Q: The target is a DRTGG domain-containing protein: MRFPDISSCLECEEYHRGEAYESAVVEYVTAGDLMSEVLVFDKENLLLITALNSEQTLRTAHVVDALGVVLVNGKRPSDAMIKLASEMGISLLSTKKTLFDTCVALHYLISKAECGA

The starting design is a 63-residue minibinder: SSRRARKFLREFEEPVREHGGDPRAAIRSLQELFGLSAEEARRLAQRFRGPFARYLPAFEQVQ

The two are predicted to dock like this:
């Protein structure tokens, strides 16, 4: 799935678009607030879904080469987080949905894309 | 992967230099940068073992 579809599906506010925003293909999603668990997630083309509205999230996303981060619960990232996302080339989005509802929506989006492909 | 381990190690080595080569102070800085407990930091260092091997004794001593 691609970021424009993710953003539309989740009704996101977009705080930064990474360099390959429209062309990047998200293949794997991890969701959670424990960055120690994210740091060991060894997948390519990763999207991170989290309620952790912190620079720690961006540092973790950078280490794991995540394509983007979606903040849940309508959280607004700080200017410092937006700057880090820009410097790291990581797309930074926010949704008003909860963590669970975001995961359900993205699962549904992946399932439709596979069936519609 | 080893690339991920090297990126994580890089975030540790700069604090080591900034704290005069004291790895215990640098481990606390690493904990703050990623929001890790001492136990979580130890587990990560053990999982990334190769790049962190020389620092593992220091990770074991942090509370």
């Amino acid at each position: 799935m691609r970021f424009p579809d993710i953003s539309s599906c989740l009704e996101c506010e977009e705080y930064h678009r990474g360099e390959a925003y429209e062309s990047a293909v998200v293949e794997y999603v991890t969701a959670g607030d424990l960055m120690s668990e994210v740091l060991v997630f060894d997948k390519e083309n990763l999207l991170l879904i989290t309620a952790l509205n912190s620079e720690q999230t961006l540092r973790t996303a950078h280490v794991v080469d995540a394509l983007g981060v979606v903040l849940v619960n309508g959280k607004r990232p700080s200017d410092a987080m937006i700057k880090l996302a820009s410097e790291m080339g990581i797309s930074l989005l926010s949704t008003k949905k909860t963590l669970f509802d975001t995961c359900v929506a993205l699962h549904y989006l992946i399932s439709k894309a596979e069936c519609g492909a | 992967s080893s690339r991920r381990a090297r990126k994580f190690l890089r975030e540790f080595e700069e604090p080591v230099r900034e704290h005069g080569g004291d790895p215990r102070a640098a481990i606390r800085s690493l904990q703050e940068l990623f929001g890790l407990s001492a136990e979580e930091a130890r587990r990560l260092a053990q999982r990334f073992r190769g790049p962190f091997a020389r620092y593992l004794p220091a990770f074991e001593q942090v509370q």

How does it sit on the target?

A: The structures and the effects of edits all come from computation, not from experiment. The binder's Phe34, on helix 2, rests against the target's Leu39, Arg59, Thr60 and Val63. Binder residues Phe8 and Leu44 also meet that leucine. Helix 1 brings positive charge, with Arg3 and Lys7 forming salt bridges to the target's Asp65, while helix 3 covers the target's Ser36 and Val40. Each candidate is built on and compared with the template, the best design so far.

Q: Is the Ser1Trp candidate predicted to bind the target more strongly?

A: No, it is predicted to bind more weakly. Ser1, at the binder's tip, has no steady target contact, and with tryptophan the binder cannot be placed reliably. No lost serine contact explains this.

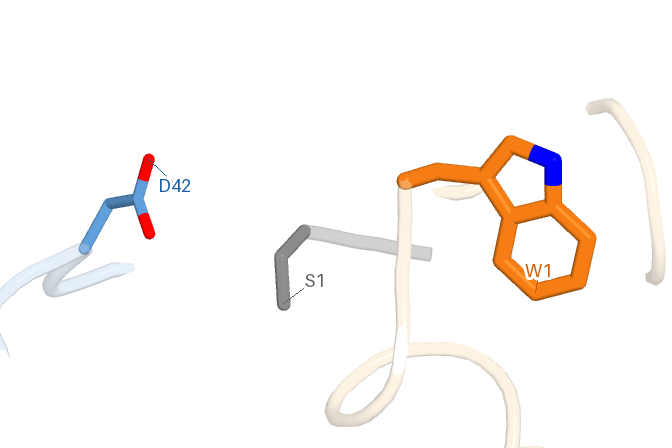
Ser1Trp is shown near the target's Asp42, with the old side chain gray, the new one orange and the target residue blue. Each close-up shows one of several predicted models, with close polar atoms joined by dashes; the text follows the consensus of the predictions, so the two can differ.

Q: Should I expect Leu33Asp+Glu40Gln to leave binding intact, or change it?

A: Expect a change for the worse. Leu33 lies against the target's Arg59 and hydrogen-bonds to it through the backbone, while Glu40 hydrogen-bonds to the target's Ser36. The candidate has no dependable pose. Losing leucine's nonpolar surface may matter, but the two edits cannot be separated.

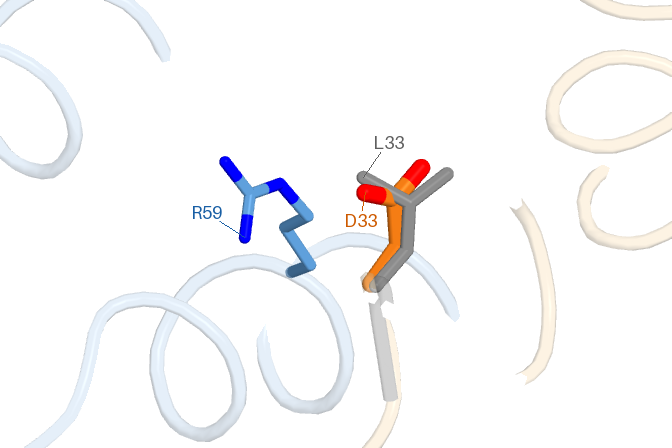
Leu33Asp is shown beside the target's Arg59.

Q: Is Arg47His worse at binding than the template?

A: No, it is predicted to be better, and it becomes the template. Both side chains touch the target's Val40 from helix 3. A compact ring may suit that nonpolar neighbor better than a long, charged chain, though the contacts alone don't show why.

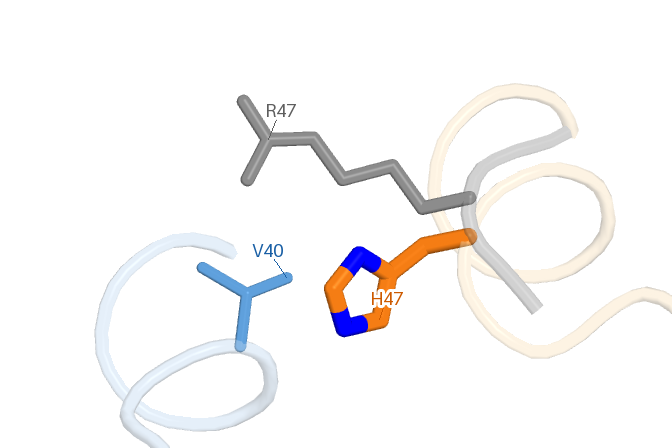
Arg47His is shown beside the target's Val40.

Q: Is Leu44Gln a stronger binder?

A: No, it is modelled as far weaker. Leu44, on helix 3, covers the target's Ser36 and Leu39, and with glutamine the binder's placement becomes uncertain. A polar amide is probably a poor partner for the target's leucine.

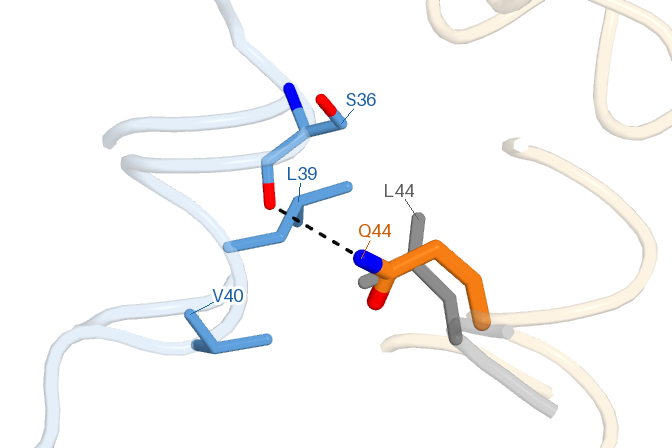
Leu44Gln is shown with the target's Ser36, Leu39 and Val40.

Q: Does the design bind better with Phe34Glu?

A: No, the prediction is far worse. The phenyl ring spans the target's Leu39, Arg59, Thr60 and Val63, whereas glutamate yields no trustworthy pose. Even with arginine nearby, burying a charge in this largely nonpolar site is probably costly.

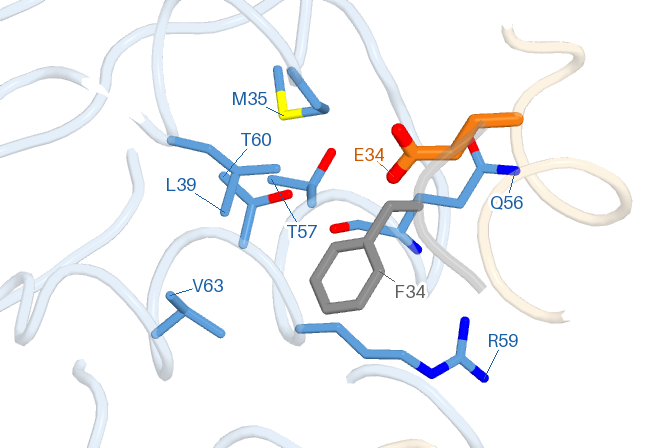
Phe34Glu is laid onto the earlier design's pose, among target residues including Leu39, Arg59, Thr60 and Val63.

Q: Is Leu36Arg predicted to bind more strongly?

A: No, its predicted binding is much weaker. Leu36, in the loop between helices 2 and 3, leans on the target's Ser36. With arginine no clear binding arrangement emerges, suggesting that a long, charged chain fits poorly here.

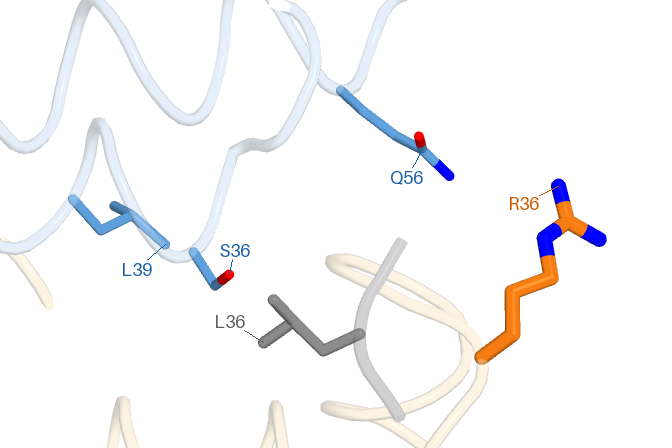
Leu36Arg is laid onto the earlier design's pose, with the target's Ser36, Leu39 and Gln56.

Q: Should I expect Glu40His to preserve binding, or change it?

A: Expect it to worsen. Like glutamate, histidine touches and hydrogen-bonds to the target's Ser36, and it also reaches the target's Leu34. The contacts don't explain the decline, but an added contact is evidently no guarantee of improvement.

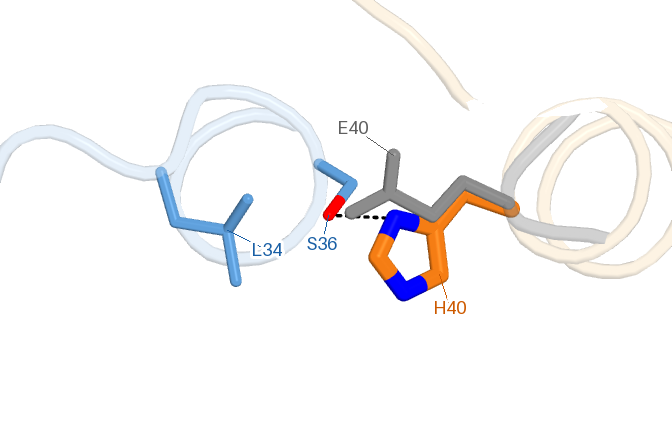
Glu40His is shown with the target's Leu34 and Ser36.

Q: Is Phe34Tyr worse at binding than the template?

A: Yes, far worse in the prediction. Tyrosine keeps the ring's target neighbors, but the binder's Phe8 loses contact with the target's Leu39. The added hydroxyl may be hard to accommodate, since a buried polar group needs both room and a hydrogen-bond partner.

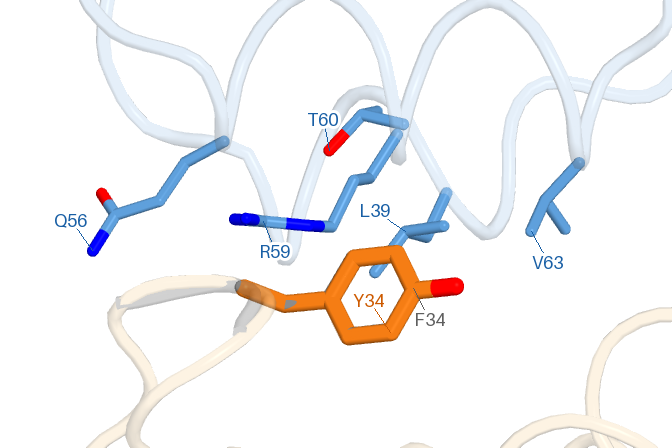
Phe34Tyr is shown among the target's Leu39, Gln56, Arg59, Thr60 and Val63.

Q: Is Ser29Glu+Pro51Ala a stronger binder?

A: Yes, it is predicted to be far stronger, and both edits join Arg47His in the template. Neither position has steady target contact, before or after. Glutamate generally favors helices more than serine, and alanine restores the backbone hydrogen-bond donor that proline lacks. Helices 2 and 3 may therefore be steadier, though neither edit can be credited alone.

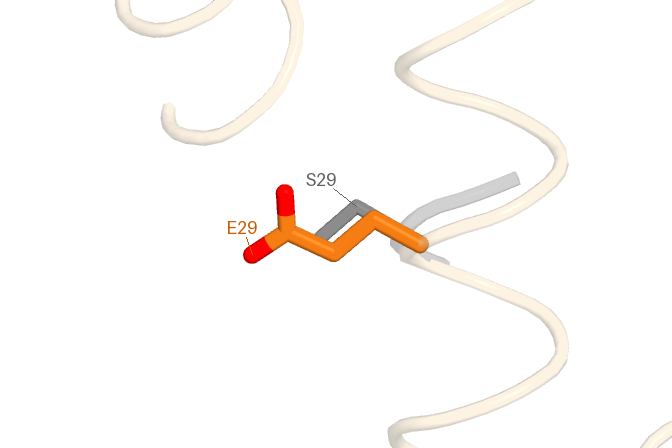
Ser29Glu is shown with no target residue close enough to draw.

Q: Does the design bind better with Glu32Arg?

A: No, computed binding is worse. Either residue at this helix 2 position hydrogen-bonds to the target's Gln56 through its own backbone. That contact survives the charge reversal, leaving the decline unexplained.

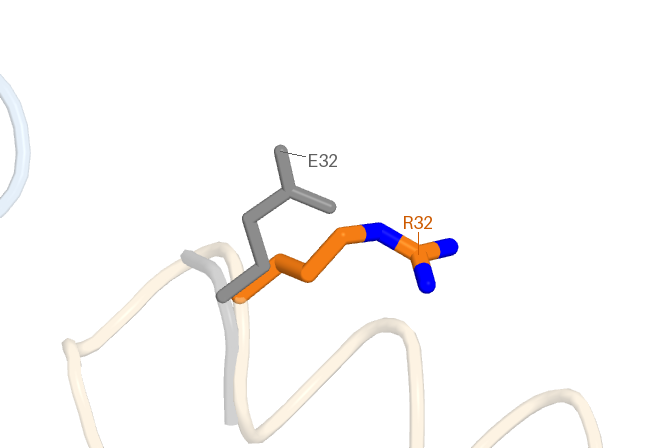
Glu32Arg is shown with no target residue close enough to draw.

Q: On the current template, is Phe34Tyr predicted to bind more strongly?

A: No, it is again predicted to bind far more weakly. The ring keeps the same target neighbors, but this time the binder's Leu44 loses contact with the target's Ser36. Together, the two cases suggest that the hydroxyl disturbs the surrounding fit.

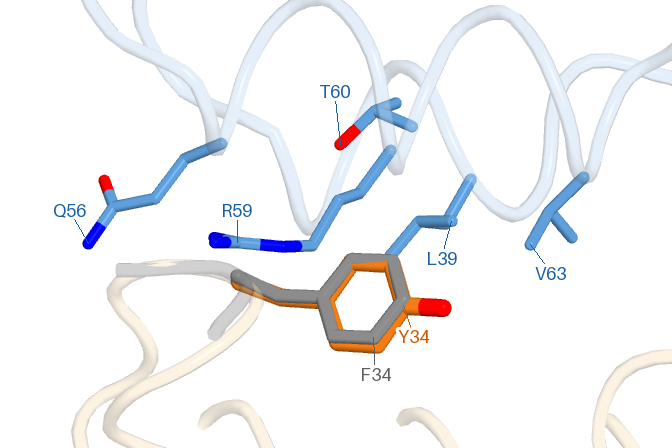
Phe34Tyr is shown with the target's Leu39, Gln56, Arg59, Thr60 and Val63.

Q: Should I expect Glu40Ser to leave binding intact, or change it?

A: Expect it to stay about intact, and the template keeps Glu40. Serine gives up the packing against the target's Ser36 but retains the hydrogen bond, so negative charge seems unnecessary here. Histidine also keeps that bond and fares worse, so the bond cannot be the whole story.

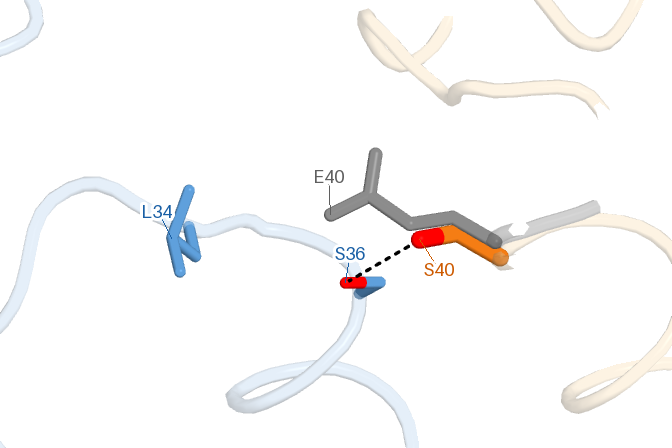
Glu40Ser is shown with the target's Leu34 and Ser36.

Q: Is Lys7Arg worse at binding than the template?

A: Yes, it is modelled as far worse. From helix 1, Lys7 lies along the target's His62 and Val63, hydrogen-bonds to that histidine's backbone and forms a salt bridge with the target's Asp65. Arginine does all the same things, so the contacts offer no explanation. Its broader, flat tip may fit less comfortably than lysine's small amine.

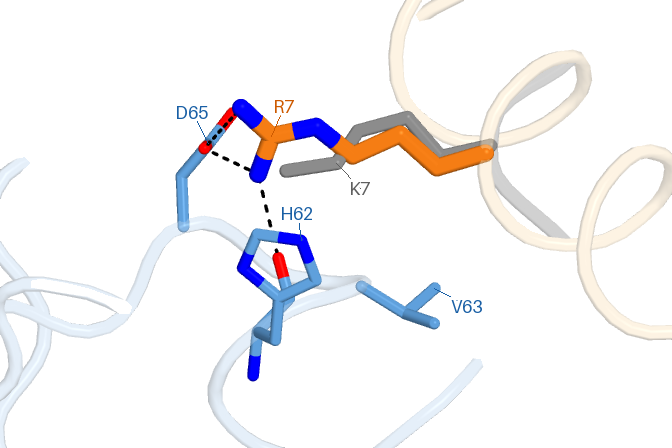
Lys7Arg is shown with the target's His62, Val63 and Asp65.

Q: Is Lys7Tyr a stronger binder?

A: No, it is predicted to be much weaker. Tyrosine retains only the contact with the target's Val63, giving up His62 and the Asp65 salt bridge. The binder's Arg4 also loses its hydrogen bond to the target's Lys43 backbone, and the binder's Leu44 parts from the target's Ser36. A neutral ring apparently cannot take over lysine's polar role.

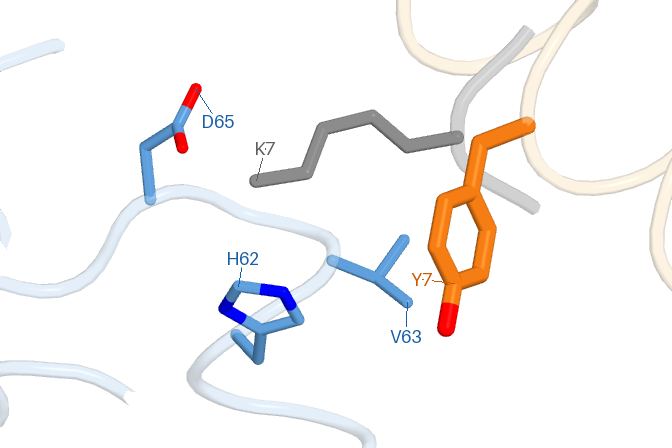
Lys7Tyr is shown with the target's His62, Val63 and Asp65.

Q: Does the design bind better with Pro23Leu?

A: Yes, predicted binding is better, and the edit enters the template. Neither residue has steady target contact from this spot in helix 2. The benefit is presumably indirect, perhaps through a more regular helix or better packing within the binder.

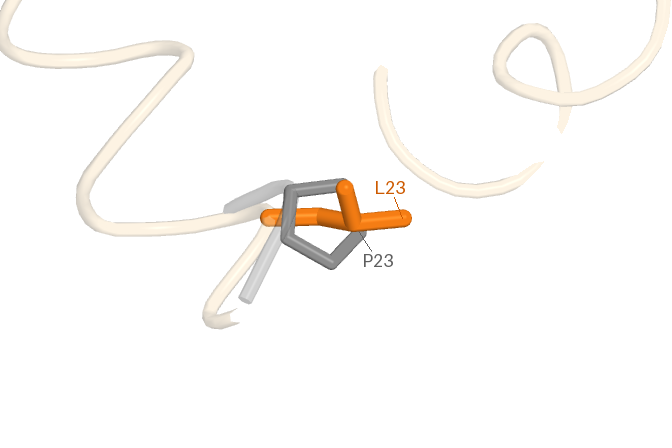
Pro23Leu is shown with no target residue close enough to draw.

Q: Is Leu36Met predicted to bind more strongly?

A: No, it is expected to bind more weakly. Leucine sits against the target's Ser36, whereas methionine only grazes the target's Leu39. As with arginine, a longer, flexible chain seems a poor substitute for branched leucine in this loop.

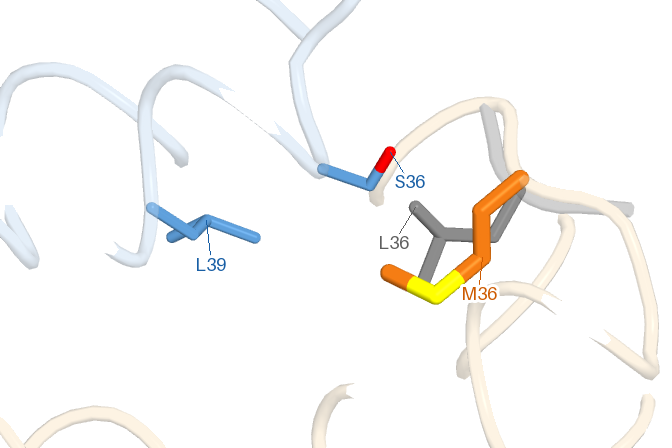
Leu36Met is shown with the target's Ser36 and Leu39.

Q: With Pro23Leu in place, should I expect Glu32Arg to leave binding intact, or change it?

A: Expect it to stay about the same, and the template keeps Glu32. The backbone hydrogen bond to the target's Gln56 again persists. The same edit is unfavorable on the earlier template, so its effect may depend on the rest of the design.

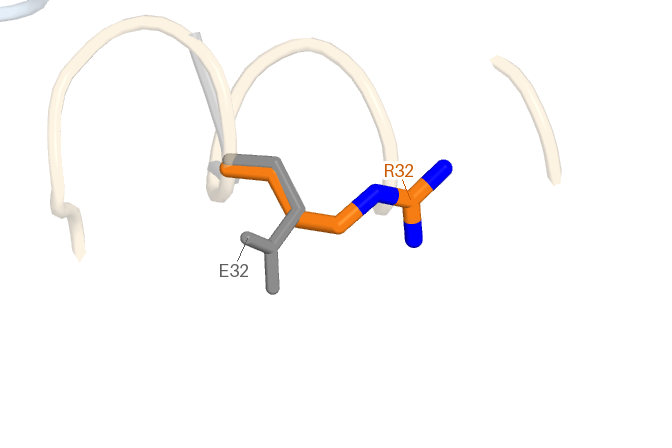
Glu32Arg appears without any target residue near enough to draw.

Q: Which design is best overall?

A: The one carrying Pro23Leu+Ser29Glu+Arg47His+Pro51Ala, which has a confidently modelled interface and is predicted to bind far better than the start. Its sequence is: SSRRARKFLREFEEPVREHGGDLRAAIRELQELFGLSAEEARRLAQHFRGAFARYLPAFEQVQ

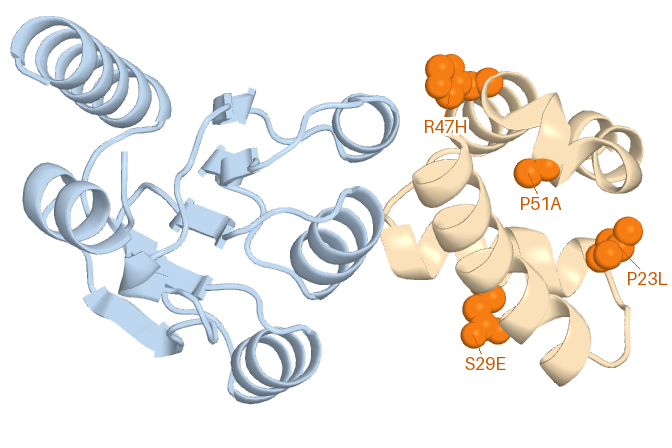
The whole final complex shows the target in pale blue and the binder in pale orange, with side chains that differ from the start as orange spheres.

Q: What does this target want from a binder?

A: The predictions favor a nonpolar center with polar contacts around it. The binder's Phe34, Phe8 and Leu44 gather around the target's Leu39, with the binder's Leu36 against the target's Ser36. Phenylalanine is preferred at position 34 and leucine at 36 and 44. On helix 1, lysine specifically is favored at position 7, facing the target's His62 and Asp65. Arg3 adds a salt bridge and Arg4 hydrogen-bonds to the target's backbone, although these two and Phe8 are untested.

At binder position 40, glutamate or serine serves, while histidine is favored over arginine at 47. Gains also come from helix positions away from the interface, in candidates that replace prolines.

The predictions argue against charge or a hydroxyl at binder position 34, a polar amide at 44, long flexible chains at 36, histidine at 40, and arginine or tyrosine at 7. Even a conservative edit that keeps a residue's own contacts can cost a great deal of predicted binding.